Designing a minibinder against a fungal peptidyl-prolyl isomerase

How do you grip a site where greasy side chains sit among charged ones and exposed loop backbone? A binder has to cover the hydrophobic parts without leaving buried polar groups unpartnered. The target here was a peptidyl-prolyl cis-trans isomerase from leotiomyceta, and the binder had 81 residues in two helices joined by a loop.

Target: MAPKNKGGDSKGGKGKGKGKEAESSDGGKGKGLKAANSINARHILCEKHSKKEEALEKLRAGAKFDEVAREFSEDKARQGGSLGWKVRGSLDAAFEKAAYELEPSTTGNPKYVEVKTGFGYHIIMVEGRK

Starting binder: SEEEELRERIYAAIQELRELIEQLRELIQDARRAGRRPYAYFSPKGARRRIRELRRQIREAMRELRELMRALREAEKEEQQ

Predicted starting complex, target first:
Amino acid sequence: MAPKNKGGDSKGGKGKGKGKEAESSDGGKGKGLKAANSINARHILCEKHSKKEEALEKLRAGAKFDEVAREFSEDKARQGGSLGWKVRGSLDAAFEKAAYELEPSTTGNPKYVEVKTGFGYHIIMVEGRK
Amino acid sequence: SEEEELRERIYAAIQELRELIEQLRELIQDARRAGRRPYAYFSPKGARRRIRELRRQIREAMRELRELMRALREAEKEEQQ
Repeated sequence: MAPKNKGGDSKGGKGKGKGKEAESSDGGKGKGLKAANSINARHILCEKHSKKEEALEKLRAGAKFDEVAREFSEDKARQGGSLGWKVRGSLDAAFEKAAYELEPSTTGNPKYVEVKTGFGYHIIMVEGRK
Repeated sequence: SEEEELRERIYAAIQELRELIEQLRELIQDARRAGRRPYAYFSPKGARRRIRELRRQIREAMRELRELMRALREAEKEEQQ
């Protein structure tokens, strides 16, 4: 499945599992994407794994990313998880690596990946790159 | 022509400089906001390192631009002879 590898897919699952983005990515997400110095990102942050799993179930069922963020996220919930534009280099290393490998998508049809940081479990999507 | 090539390089250098300055400005704003309200996804160490890198890149781009502008002036002088 070409789109799966090119512009980023290993993460790529789009509503699919968890697999934590980097399981055995063979296409190299970033290789299919134009280089970017900033991304427009959203995330859902949950301290507990089980809460993050509930959020994922809603996303897989077709709920909009920003609506799930308002319900489940422990950060930026009122903004639907929106982080705005962030310059490369300013983010948590694991978060940033995963986010820059994502293809841009919309909250109604999100492409997302999971990442764990010292703050908990994140589900990340990007809406733009520049 | 040499002048035409130099003008194109100057234009490109100016665009690169604008992009670097905008990135630096945005990053400084984020660092200031994070100092007031920590973000779960922000890296203070990463931001400081990137700020230093951007400042270095801006200095290098400014130097290159000055050199290109000098070269253009010299080329214009030689053509008028």

All structures and outcomes here were computed, with no binding experiment behind them. Each round mutated the parent, meaning the best binder so far.

1. The first mutations were Q23->M, A40->P and A61->D. Q23 lay against the target's N37 and V87, loop residue A40 touched its F119, and A61 had no regular partner. Given these mutations, the model expected improved binding, and this became the parent. M23 kept the same neighbors, while P40 added the target's L45 and D75. Proline may have filled space and stiffened the loop, though its effect was not isolated. Binder E26 lost a salt bridge to target K130, and binder Y41 left target H43.

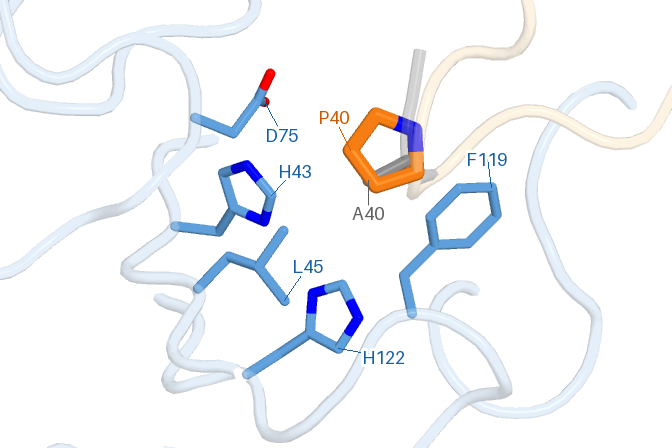
A40->P with target H43, L45, D75, F119 and H122, showing the old side chain in gray, the new in orange and target residues in blue. These views use one predicted model apiece and draw its polar contacts as dashes; the text counts only contacts that most of the models share.

2. Next came Y41->K and A47->F. Loop residue Y41 rested on the target's L83 and F95 and made a backbone hydrogen bond with its D92; A47, in helix 2, touched its S90. The computed result was much weaker binding, with no reliable placement of the binder. A charge on a hydrophobic patch or a ring in alanine's space could each be responsible.

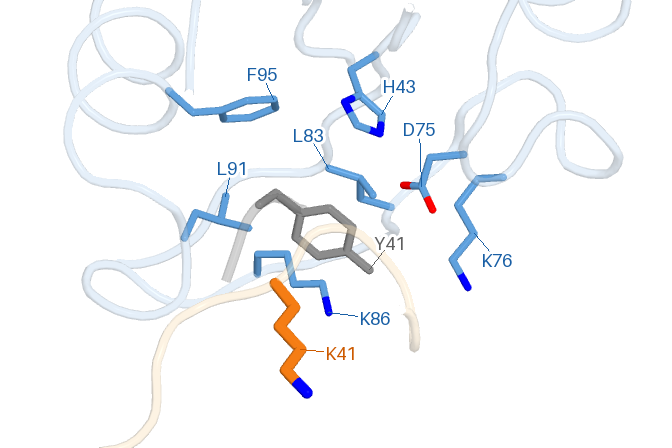
Y41->K with target H43, D75, K76, L83, K86, L91 and F95.

3. This round combined L27->V, P38->L and Y41->F. L27, in helix 1, contacted the target's V87 and S90, P38 grazed its F119, and Y41 sat on its L83 and F95. The predicted hold was far looser, and the model could not settle on a complex. Shortening L27, freeing the loop and removing tyrosine's hydroxyl were all possible causes.

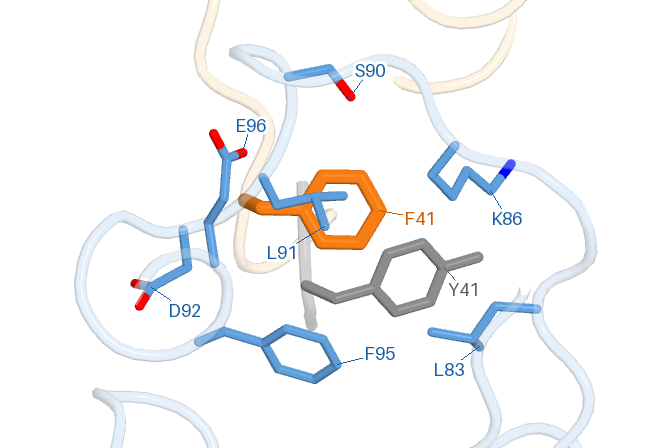
Y41->F, overlaid on the parent's pose, with target L83, K86, S90, L91, D92, F95 and E96.

4. Y41->F was then joined by E26->L and F42->L. E26 brushed the target's W85 and V87, Y41 occupied the L83/F95 patch, and F42 leaned on target S90. This binder was predicted to fall far short of the parent. It docked differently, with F41 adding the target's H43, F119 and H122, L42 moving to its L45, D75 and F119, and L26 skimming its T117 and G118. The backbone bond to target D92 was gone, so the extra packing may have cost the loop its alignment.

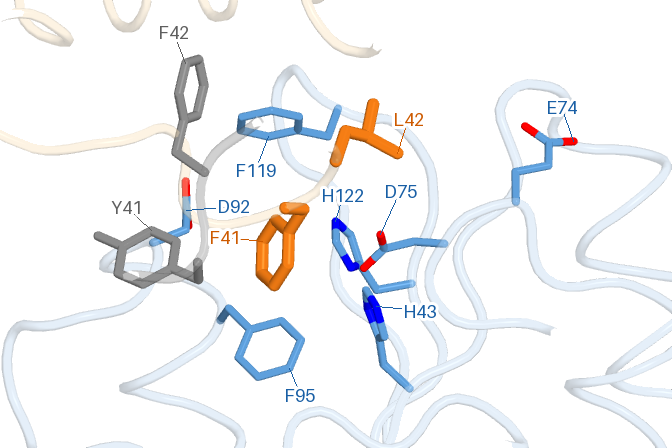
Y41->F and F42->L with target H43, E74, D75, D92, F95, F119 and H122, the parent overlaid on the new pose.

5. Y39->L and E64->D changed a loop residue that just reached the target's F119 and a helix 2 residue with no lasting contact. Predicted binding rose, and both were carried forward. L39 remained marginal and D64 uninvolved, but binder Y41 gained contact with target K86. The loop may have settled differently, though the contacts do not show which mutation helped.

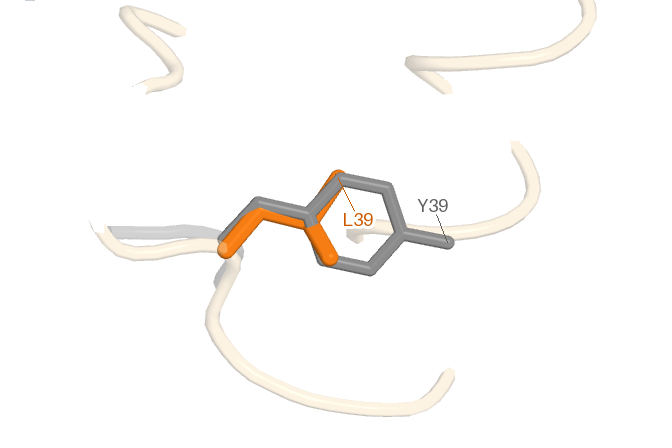
Y39->L, with no target residue near enough to draw.

6. R9->D and L68->Y altered one position in each helix, both clear of the target. The pair was expected to leave the complex about as strong, so the parent stayed. The pose shifted and both new residues grazed the target's P3, near its N-terminus, probably too lightly to matter.

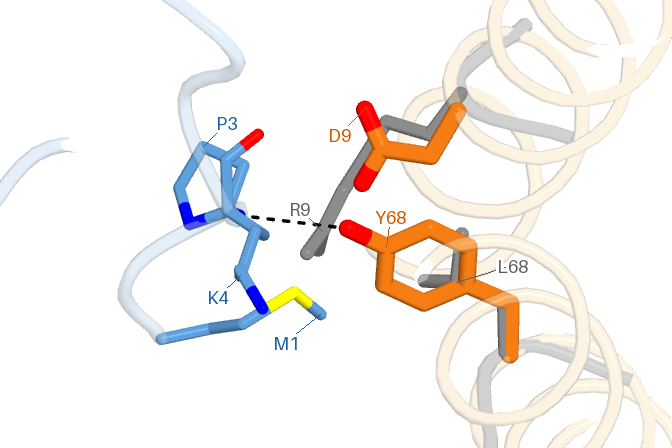
R9->D and L68->Y with target M1, P3 and K4, the parent overlaid on the new pose.

7. E5->D and L20->N replaced helix 1 residues that had no stable target contact. The model expected essentially unaltered binding. Neither replacement engaged the target, which likely explains why even a hydrophobic-to-polar swap was tolerated.

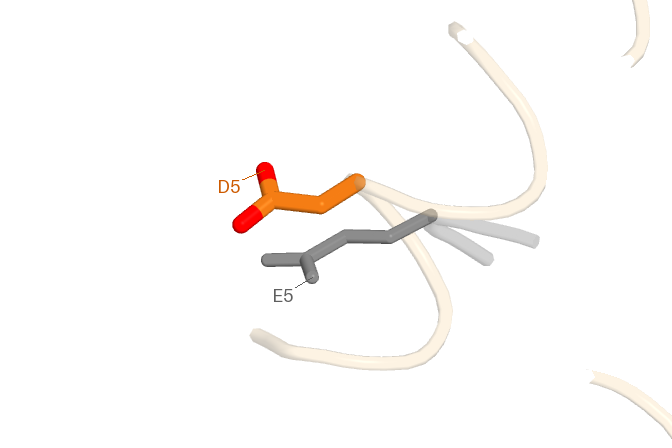
E5->D, with no target residue within drawing range.

8. S43->Y came with Q57->W. S43, in the loop, made a backbone hydrogen bond with the target's S90 and touched its L91; Q57 was off the interface. Binding was computed to be much weaker. Y43 kept those contacts and W57 found none, but the pose moved, and binder L27 and F42 both left target S90. Bulk at 43 may have displaced the binder, although W57 cannot be excluded.

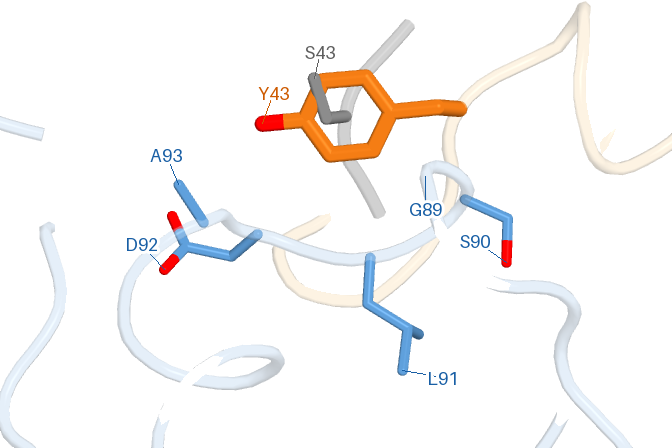
S43->Y with target G89, S90, L91, D92 and A93.

9. The next set was P40->L, A47->Q and R50->W. P40 nestled against the target's L45, D75 and F119, A47 met its S90, and R50 hydrogen-bonded to its R88 backbone. The modelled grip loosened drastically, leaving no dependable pose. All three were contact positions, and lost loop rigidity, crowding or a disrupted hydrogen bond could have contributed.

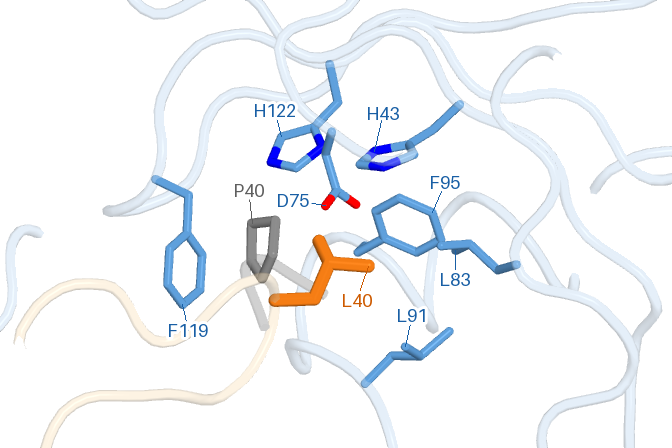
P40->L with target H43, D75, L83, L91, F95, F119 and H122.

10. L27->F, P40->F and S43->A were tried together. On the target, L27 had touched V87 and S90, P40 had touched L45, D75 and F119, and S43 had paired with the S90 backbone. The variant badly underperformed the parent in the prediction, with no trustworthy docking. Alanine can still make backbone bonds, so I would suspect the two added rings, without proof.

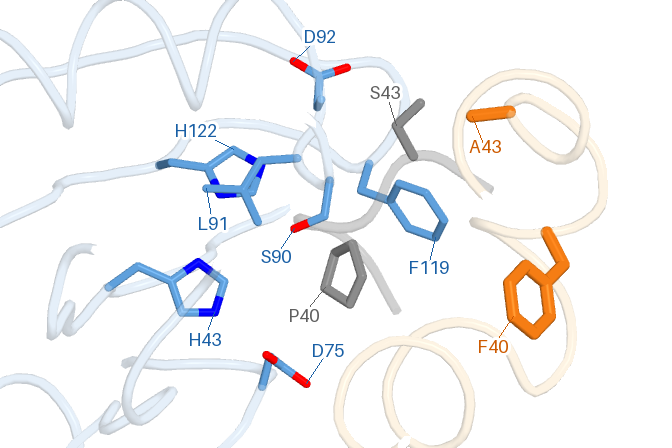
P40->F and S43->A, overlaid on the parent's pose, with target H43, D75, S90, L91, D92, F119 and H122.

11. This round made S43->R, A47->H and D61->Y. S43 and A47 both met the target's S90, while D61 had no partner. Predicted binding dropped sharply. R43 kept the backbone pairing and added hydrogen bonds to the target's G89 and L91 and a salt bridge to its E96. However, the pose shifted, H47 and Y61 made no lasting contact, and binder Y41 traded target K86 for L91. Binder E26 also bridged to target K86, but the new polar contacts apparently could not offset a poorer fit.

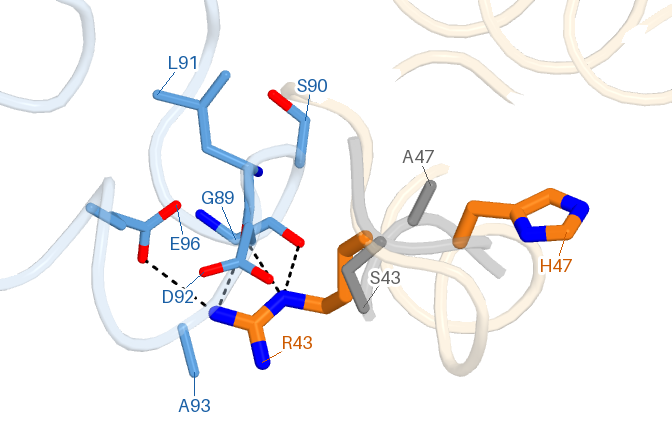
S43->R and A47->H with target G89, S90, L91, D92, A93 and E96.

12. Next were E26->D, Y41->T and F42->M. E26 skirted the target's W85 and V87, Y41 covered its L83, K86 and F95, and F42 touched its S90. These mutations were expected to weaken the complex severely, and no convincing pose emerged. Threonine cannot span what a tyrosine ring covers, making it a plausible culprit.

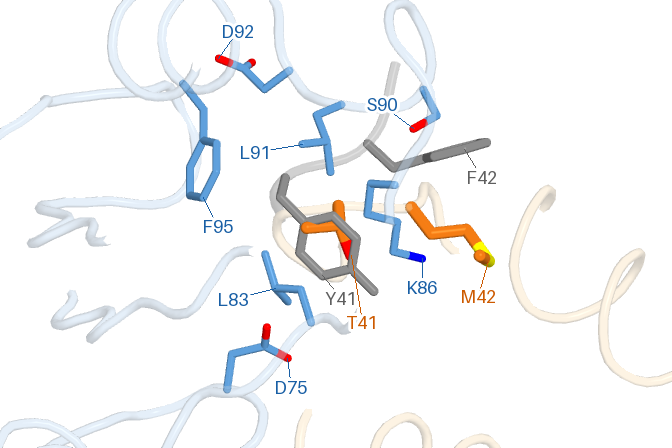
Y41->T and F42->M with target D75, L83, K86, S90, L91, D92 and F95.

13. R9->D was paired with S43->N. R9 was away from the interface, and S43 lay along the target's S90 and L91. Given this pair, the model expected about the same binding, and the parent was retained. D9 stayed out of contact, and N43 reproduced serine's interactions. Because the hydrogen bond uses backbone atoms, another small polar side chain could presumably support it.

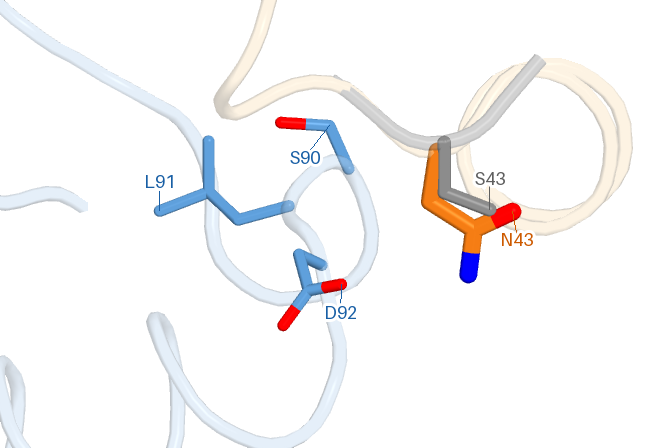
S43->N with target S90, L91 and D92.

14. G46->K, A47->Q and R50->K all fell in helix 2. G46 brushed the target's G89 and S90, A47 touched its S90, and R50 bonded to its R88 backbone. The calculation gave much weaker binding. K46 gained a hydrogen bond to target L91 and a salt bridge to target E96. Q47 stayed on target S90, though binder L27 left it, and K50 lay against target V87 without the R88 bond. Losing that bond, or crowding this close approach, may have outweighed the gains.

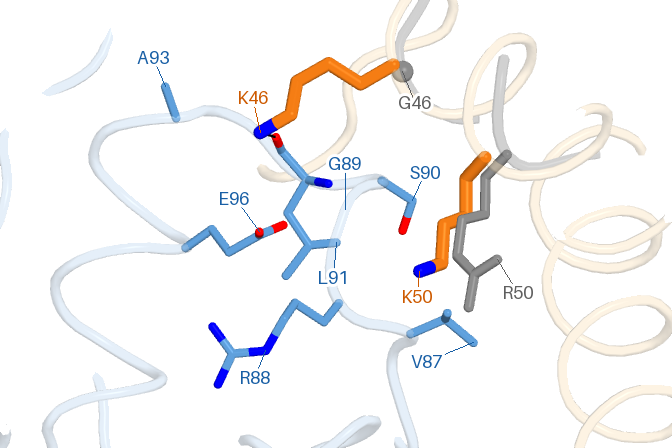
G46->K and R50->K with target V87, R88, G89, S90, L91, A93 and E96.

15. The loop received P38->F, Y41->M and F42->Q. P38 had rested on the target's F119, Y41 on its L83, K86 and F95, and F42 on its S90. The predicted hold became far looser, with no credible binding mode. Losing a proline and two aromatic rings together may have left the loop too flexible.

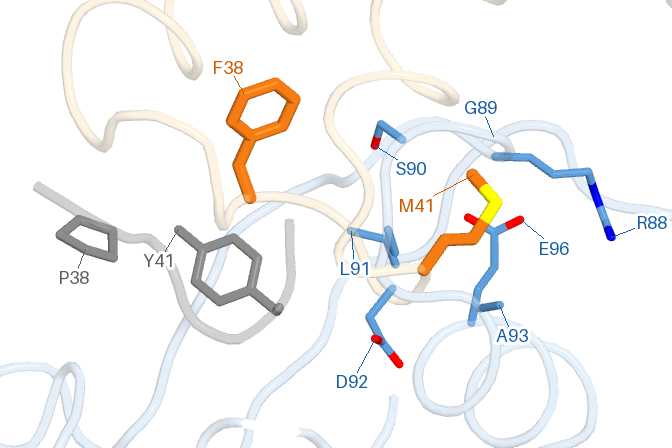
Y41->M and P38->F, overlaid on the parent's pose, with target R88, G89, S90, L91, D92, A93 and E96.

16. E22->D, M23->S and R50->N followed. E22 had no partner, M23 lay on the target's N37 and V87, and R50 bonded to its R88 backbone. This binder was predicted to trail the parent by a wide margin. D22 made no contact and N50 kept the hydrogen bond, but S23 only grazed target V87, which binder L27 also lost. Reduced hydrophobic cover of that valine seems a likely cause.

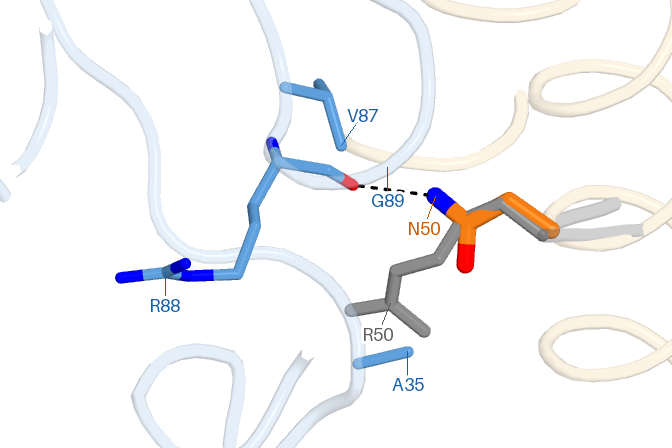
R50->N with target A35, V87, R88 and G89, the parent overlaid on the new pose.

17. L27->Y, D30->E and D61->N came next. L27 contacted the target's V87 and S90, D30 formed a salt bridge with its K86, and D61 was uninvolved. Modelled binding fell steeply, and the placement was uncertain. Glutamate preserves the charge, so tyrosine's shape is the more obvious suspect, though the longer acid might also fit poorly.

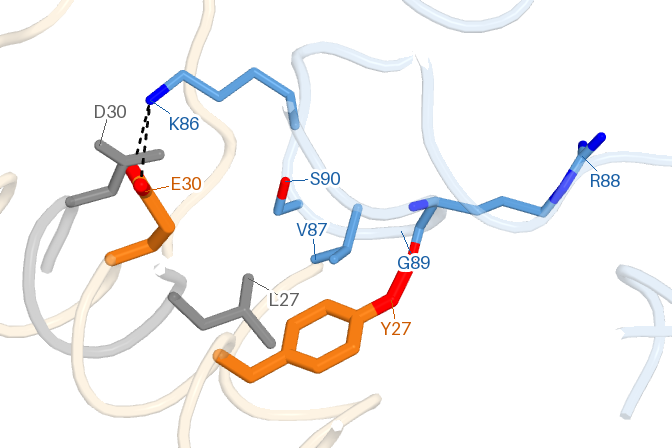
L27->Y and D30->E with target K86, V87, R88, G89 and S90.

18. F42->L was combined with Q57->E. F42 leaned on the target's S90, and Q57 had no regular contact. The complex was expected to be about as strong as before, so the parent stood. L42 still touched target S90, and E57 remained uninvolved. Binder R50 gained target G89, while binder L27 and A47 left target S90. Position 42 apparently needed no ring, suggesting that the other two mutations drove the decline in round 4.

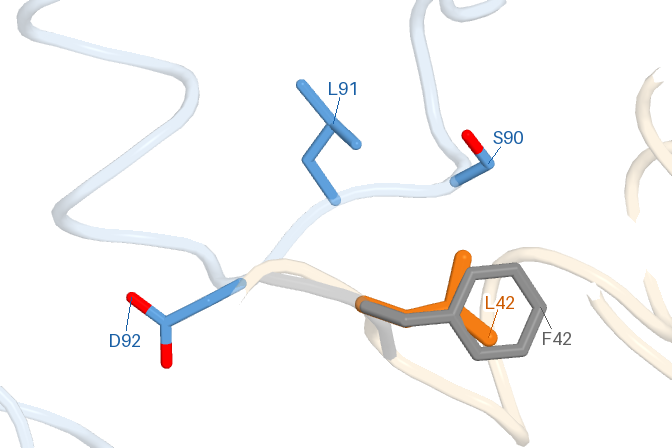
F42->L with target S90, L91 and D92.

The best design was the one from round 5, carrying Q23->M, Y39->L, A40->P, A61->D and E64->D. It was predicted to bind far better than the starting binder, with a confidently modelled interface.

Final binder: SEEEELRERIYAAIQELRELIEMLRELIQDARRAGRRPLPYFSPKGARRRIRELRRQIREDMRDLRELMRALREAEKEEQQ

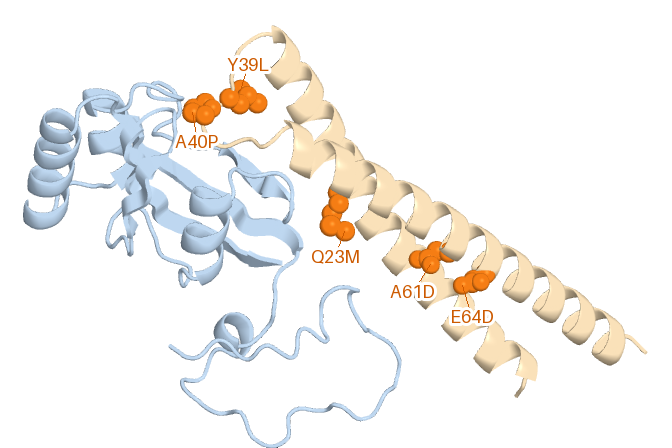
The final complex, with the target pale blue, the binder pale orange and side chains that differ from the start as orange spheres.

So what does this target want? Mutations always came in groups, so advice on single positions is inference. The predictions favor a loop with proline at 40 against the target's L45, D75 and F119, and tyrosine at 41 over its L83, K86 and F95. Binder positions 41 and 43 should keep their backbone bonds to target D92 and S90. Serine or asparagine suited 43, and phenylalanine or leucine suited 42.

On the helices, the predictions favor methionine at 23 and leucine at 27 to cover the target's V87, aspartate at 30 for its K86, and arginine at 50 for its R88 backbone. Positions 46 and 47 are best kept small, beside the target's G89 and S90.

Avoid replacing Y41, the prolines at 38 and 40, or L27, and avoid very large side chains at 43. Every variant that did so had much weaker predicted binding, even those that gained a salt bridge to the target's E96.